Mutating a minibinder against Mytilus MED27

Target, MED27 from Mytilus: MTLNLFPSTNETTVETVLNSLEKHLPDTSITVSRPNGSSCVLQITLSKTLKAVCVLRGFLIEYVNVKGYNEDFLSNDGKIDLWSKSRYKVFEKVSDLMMAGIQHYYYPQMPEITIRTFIQQWFNSYKTLFSAPCSKCGKHLQGGLPPVWRDFRTLAPLHDGCR

Starting minibinder: MFKQLLKLIDEMEDDDLEKVDNFLKENPDKADDVRAMTKLLGMQLGMDDDDEDEADELADMLPPKERKKYEENKKDYKEVIKKMKKKLKKQ

Nothing here was measured; both the structures and the effects on binding came from computational prediction.

The first design changed binder Gly42 to Leu. The glycine, in helix 3, lay in faint contact with target Val90, Phe130, Leu141, Gly144, Leu145 and Pro146. My reading of the prediction was that the mutation weakened binding. The variant could not be placed reliably on the target, probably because helix 3 came too close to the surface here to leave room for leucine.

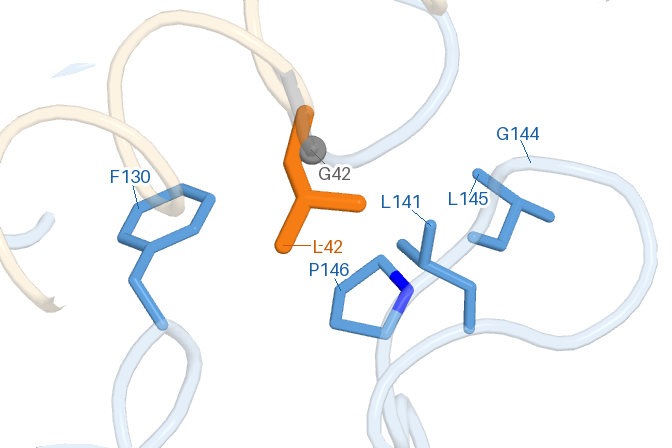
Gly42 to Leu beside target Phe130, Leu141 and Pro146, with the old side chain gray, the new one orange and target residues blue. Each close-up shows one of several predicted models, with close polar atoms joined by dashes; only those that persist from model to model count as bonds in the text.

Binder Leu88 to Met altered a helix 5 residue that had no consistent contact with the target. The mutation greatly strengthened predicted binding, and this design became the incumbent. Met88 only grazed target Gly143. Elsewhere, binder Asn22 and Lys25 gained hydrogen bonds to target Lys139 and the Cys137 backbone, and binder Val34 met target His140, while binder Leu58 and Met61 lost contact with target Tyr88 and Thr49, respectively. The flexible methionine may have let the helices settle differently, since its own contact hardly explained the gain.

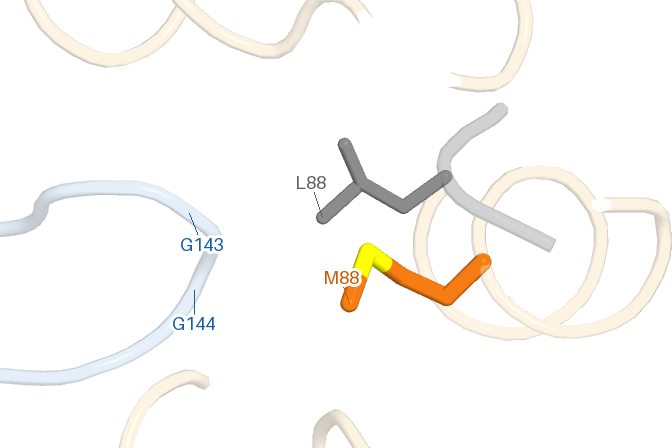
Binder Leu88 to Met, with target Gly143 and Gly144.

The next design paired binder Lys25 to Arg with Val34 to Met. Lys25, in helix 2, had hydrogen bonded to the target Cys137 backbone and rested against Gly138 and Lys139; Val34, in helix 3, had touched target His140. In the model, the pair appeared to compromise binding. Met34 still reached His140, but Arg25 merely brushed the loop, and the hydrogen bonds from binder positions 22 and 25 disappeared. Larger side chains may have fitted this loop less well, though neither mutation was tested alone.

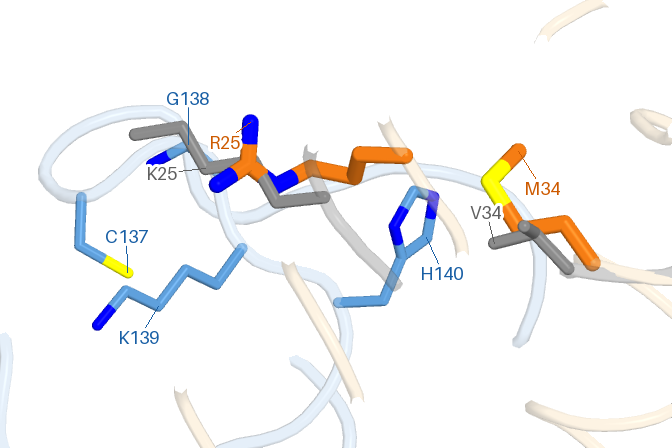
Binder Lys25 to Arg and Val34 to Met, with target Cys137, Gly138, Lys139 and His140.

Binder Met43 to Lys replaced a helix 3 side chain nestled among target Tyr88, Phe91 and Phe130. The computed call was much weaker binding than the incumbent, and no dependable complex emerged. Lysine is about as long as methionine, so the likely problem was burying a charge in this aromatic patch.

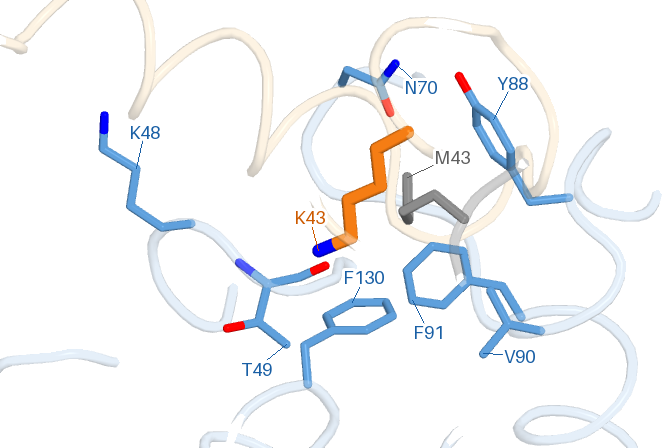
Binder Met43 to Lys, laid onto the earlier pose, with target Tyr88, Phe91 and Phe130.

Binder Gln44 to Leu changed a helix 3 position with no lasting target contact. The prediction suggested poorer binding. Leu44 also stayed clear of the target. Binder Glu54 and Leu58 gained packing against target Tyr88, but binder Asn22 and Lys25 lost their hydrogen bonds and Asp21 left target Leu141. The effect was presumably indirect, and the contacts did not reveal its cause.

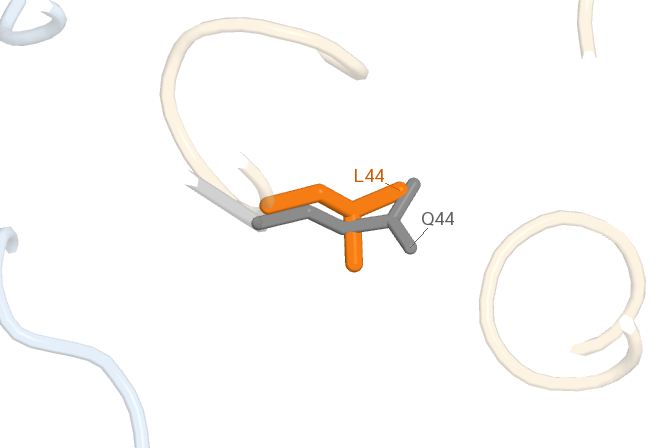
Binder Gln44 to Leu, with no target residue near enough to draw.

Binder Leu41 to Arg exchanged the helix 3 leucine that leaned against target Leu141. This variant was predicted to be a far worse binder than the incumbent, and its position on the target became uncertain. A long, charged side chain was probably a poor substitute in a hydrophobic contact between leucines.

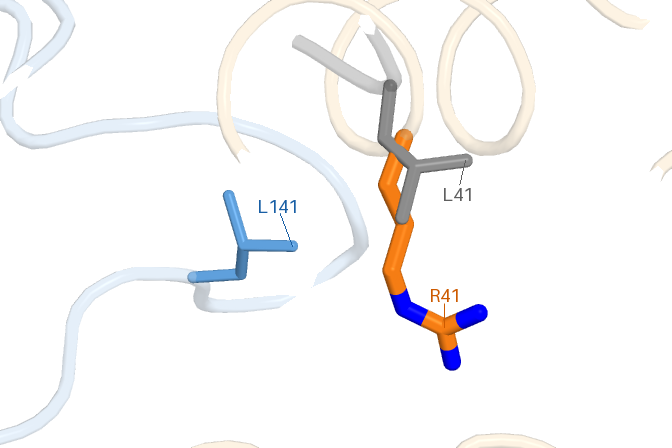
Binder Leu41 to Arg, with target Leu141.

Binder Met61 to Ser shortened a helix 4 residue that lay against target Tyr69 and Asn70. I took the prediction to mean weaker binding. Ser61 only skimmed target Lys48, and the backbone of binder Asp60 lost its hydrogen bond to that lysine. Serine seemed too short to cover the surface that methionine had reached.

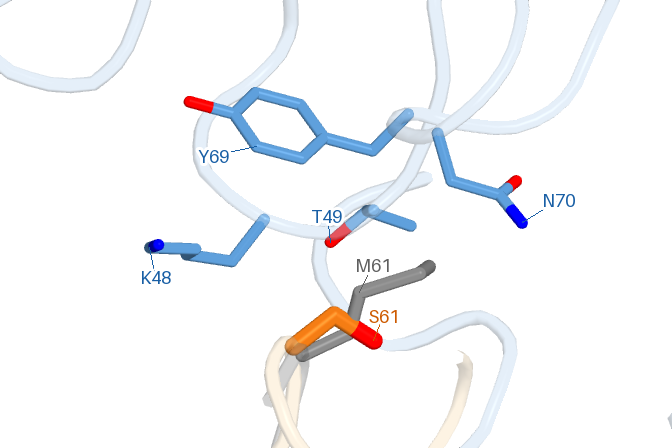
Binder Met61 to Ser, with target Lys48, Thr49, Tyr69 and Asn70.

Binder Met61 to Arg put a different side chain in place of the same contact with target Tyr69 and Asn70. The mutation sharply weakened modelled binding, leaving no trustworthy placement. Length alone was evidently not enough, and a positive charge near target Lys48 may have been unwelcome. Together with the serine result, this pointed to a need for a long, uncharged side chain.

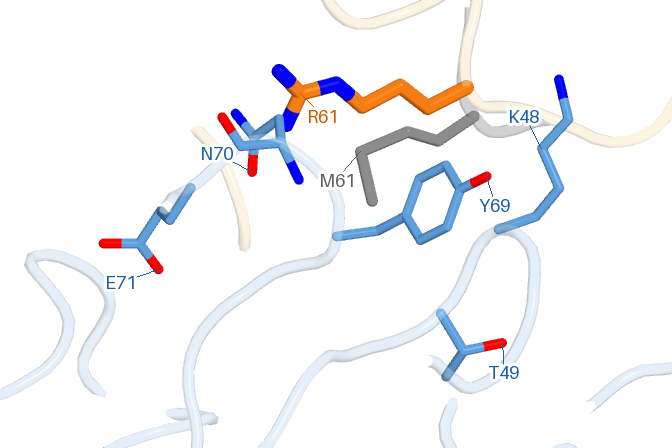
Binder Met61 to Arg, laid onto the earlier pose, with target Lys48, Tyr69, Asn70 and Glu71.

Binder Lys39 to Trp replaced a helix 3 lysine that hydrogen bonded to the target Lys48 backbone and lay alongside Phe130. By prediction, it appeared to compromise binding severely. Trp39 kept the Phe130 contact but not the hydrogen bond. Despite some new contacts elsewhere, binder Thr38 parted from Phe130, and the Asn22 and Lys25 hydrogen bonds vanished. The bulky indole may have nudged the binder out of register.

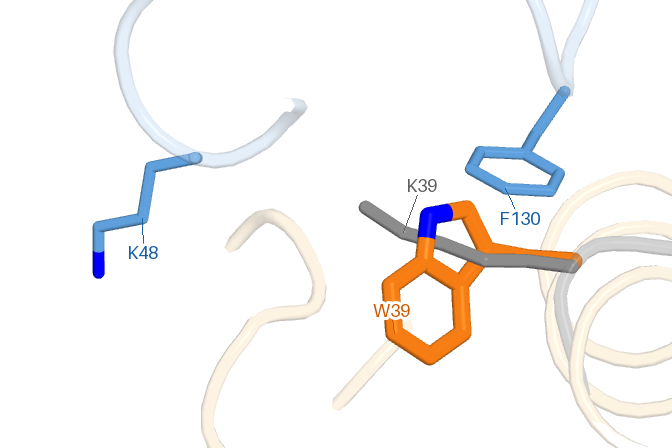
Binder Lys39 to Trp, with target Lys48 and Phe130.

Binder Asp21 to Asn removed the charge from a helix 2 residue touching target Lys139 and Leu141. The predicted verdict was weaker binding relative to the incumbent. Asn21 stayed against Lys139 and gained a hydrogen bond to the Leu141 backbone, but binder Asn22 and Lys25 lost theirs. The negative charge may have helped hold helix 2 beside the positively charged target Lys139.

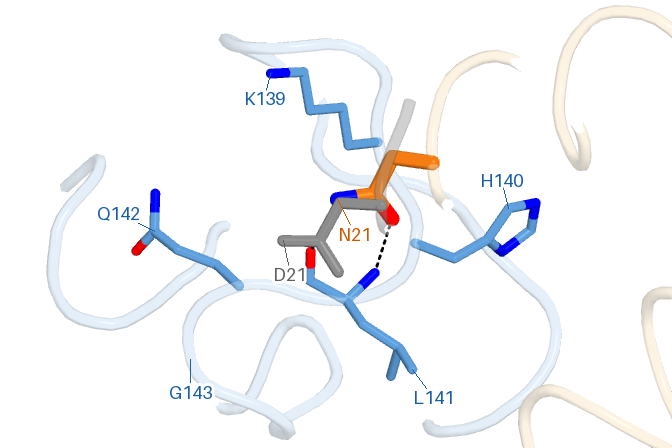
Binder Asp21 to Asn, with the target loop from Lys139 to Gly143.

Binder Met43 to Arg returned to the methionine seated against target Tyr88, Phe91 and Phe130. Modelling suggested much poorer binding, with no credible arrangement of the two chains. Arginine can stack on aromatic rings, but it fared like lysine, which supported the idea that this patch disfavored charge.

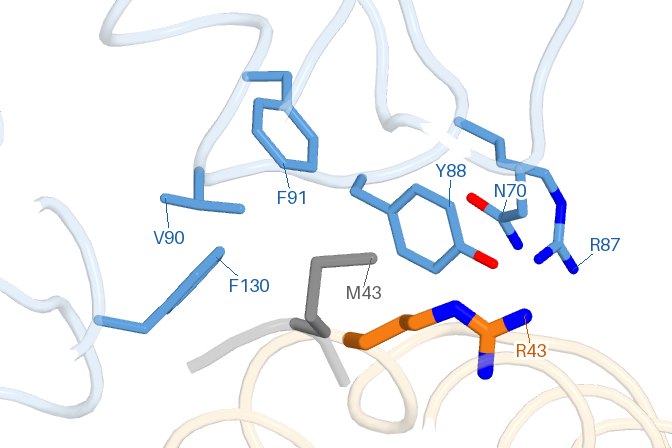
Binder Met43 to Arg, laid onto the earlier pose, with target Arg87, Tyr88, Phe91 and Phe130.

Binder Glu54 to Arg reversed the charge of a helix 4 residue that formed a salt bridge with target Arg87 and a hydrogen bond with target Tyr88. The variant was expected to bind the target far less well than the incumbent. No reliable complex was found, most likely because attraction to Arg87 had turned into repulsion.

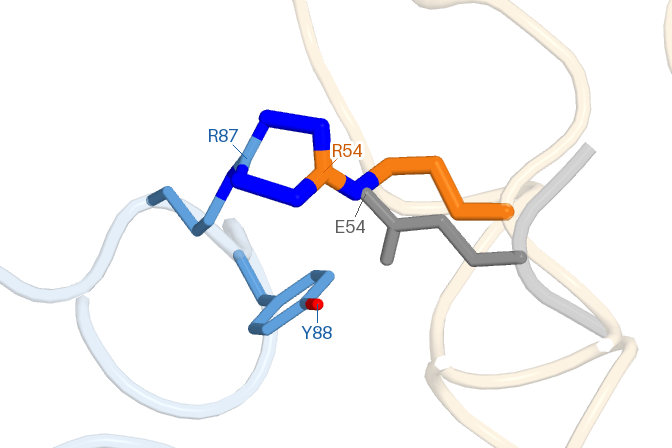
Binder Glu54 to Arg, with target Arg87 and Tyr88.

Binder Lys39 to Val came together with Gly42 to Ala. The lysine had engaged target Phe130 and the Lys48 backbone, and the glycine had sat lightly over the surface around target Phe130 and Pro146. My interpretation of the model was that the pair weakened binding. Val39 touched Phe130 without the hydrogen bond, and Ala42 pressed against Phe130 and Pro146. Either the smaller side chain at 39 or crowding at 42 could have been responsible.

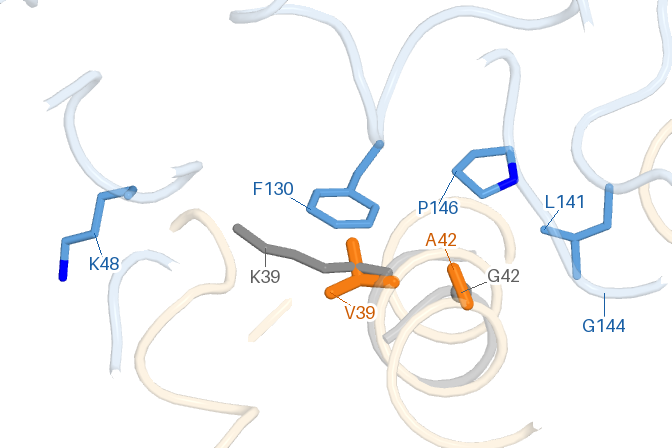
Binder Lys39 to Val and Gly42 to Ala, with target Lys48, Phe130 and Pro146.

Binder Glu57 to Tyr was combined with Met88 to Ser. Glu57, in helix 4, had only glanced target Asn70, and Met88 had just reached target Gly143. The mutations greatly weakened predicted binding. The binder adopted a different pose, with Tyr57 against target Tyr88 and Phe91 and Ser88 away from the target. The new ring may have competed for the aromatic patch, but the helpful methionine was lost too, so the blame could not be divided.

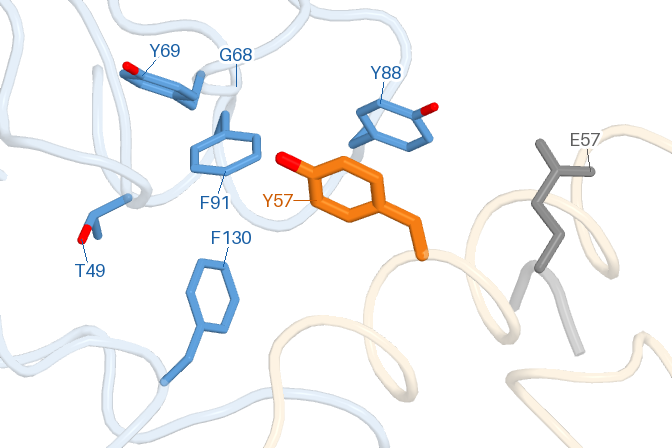
Binder Glu57 to Tyr, with the old binder laid onto the new pose, beside target Tyr88, Phe91 and Phe130.

Binder Gly42 to Ala and Met43 to Asp changed neighbors in helix 3, the first close to target Phe130 and Pro146, the second against target Tyr88, Phe91 and Phe130. In the calculation, they appeared to damage binding badly, and the binder had no convincing place on the target. Ala42 had earlier been compatible with a defined complex, so suspicion fell on the short, charged aspartate, although it was not tested alone.

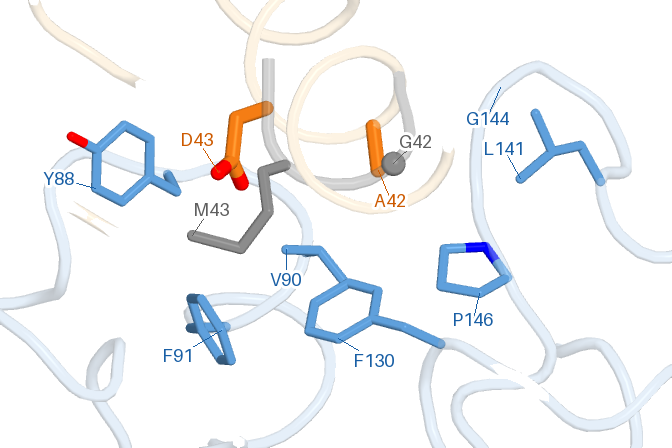
Binder Gly42 to Ala and Met43 to Asp, with target Tyr88, Phe91, Phe130 and Pro146.

Binder Lys39 to Phe was paired with Gln44 to Leu. Lys39 had contacted target Phe130 and the Lys48 backbone, while Gln44 had no regular partner on the target. The computed call was improved binding, and this design became the incumbent with both mutations. Phe39 lay against Phe130, binder Leu58 regained target Tyr88, and Leu44 remained out of contact. Because Gln44 to Leu alone had been unfavorable, Phe39 probably supplied the gain, at least alongside Leu44. A phenyl ring may have offered enough aromatic contact to outweigh the lost hydrogen bond, with more surface than valine and less bulk than tryptophan.

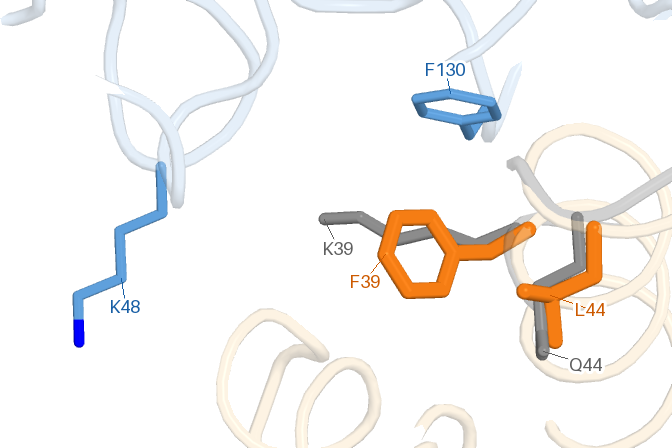
Binder Lys39 to Phe and Gln44 to Leu, with target Lys48 and Phe130.

Binder Gly46 to Ser added a side chain in the loop after helix 3, where the glycine had lightly touched target Lys89. The prediction indicated poorer binding. Ser46 rested against Lys89 and hydrogen bonded to its backbone, so the contacts did not explain the decline. The loop may have needed a backbone shape that glycine adopts more easily.

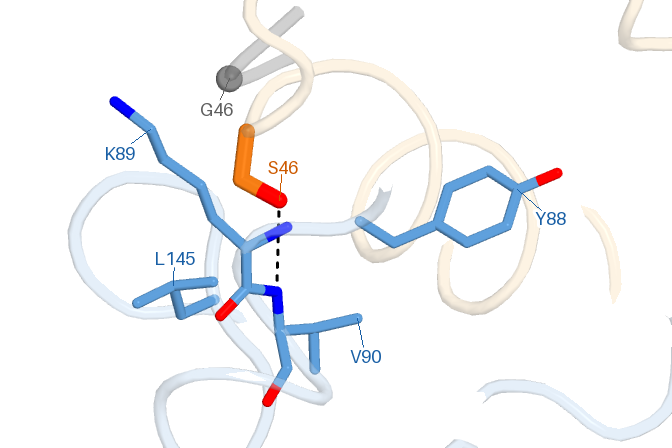
Binder Gly46 to Ser, with target Tyr88, Lys89, Val90 and Leu145.

The best design overall carried Leu88 to Met, Lys39 to Phe and Gln44 to Leu. It had a confidently modelled interface and was predicted to bind far better than the starting minibinder.

Final sequence: MFKQLLKLIDEMEDDDLEKVDNFLKENPDKADDVRAMTFLLGMLLGMDDDDEDEADELADMLPPKERKKYEENKKDYKEVIKKMKKKMKKQ

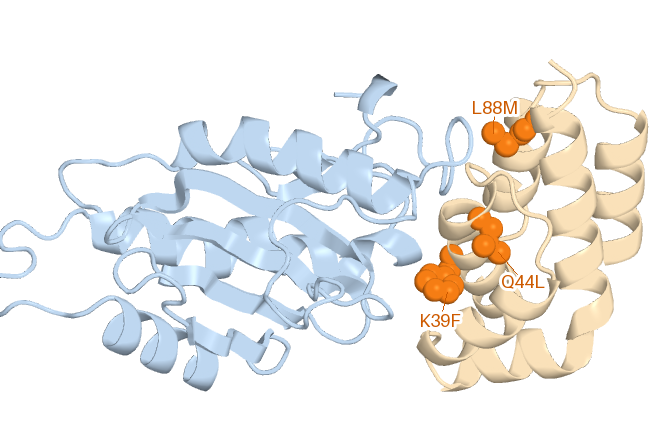
The final complex, with the target pale blue, the binder pale orange and side chains that differ from the start as orange spheres.

The predictions favored a hydrophobic center on binder helix 3, with Met43 against target Tyr88, Phe91 and Phe130, Phe39 against target Phe130, and Leu41 against target Leu141. On one flank, they favored an acidic binder Glu54 facing target Arg87 and Tyr88, and a long, neutral Met61 at target Tyr69 and Asn70. On the other, they favored polar binder Asp21, Asn22 and Lys25 along the target loop from Cys137 to Gly143, whose hydrogen bonds were lost in several poorer designs. Methionine at binder position 88 was preferred despite its slight contact, as was glycine at 42 and 46. The binder changes to avoid, by these predictions, were charge at 43, arginine at 41, 54 or 61, serine at 46 or 61, asparagine at 21, leucine at 42 and tryptophan at 39.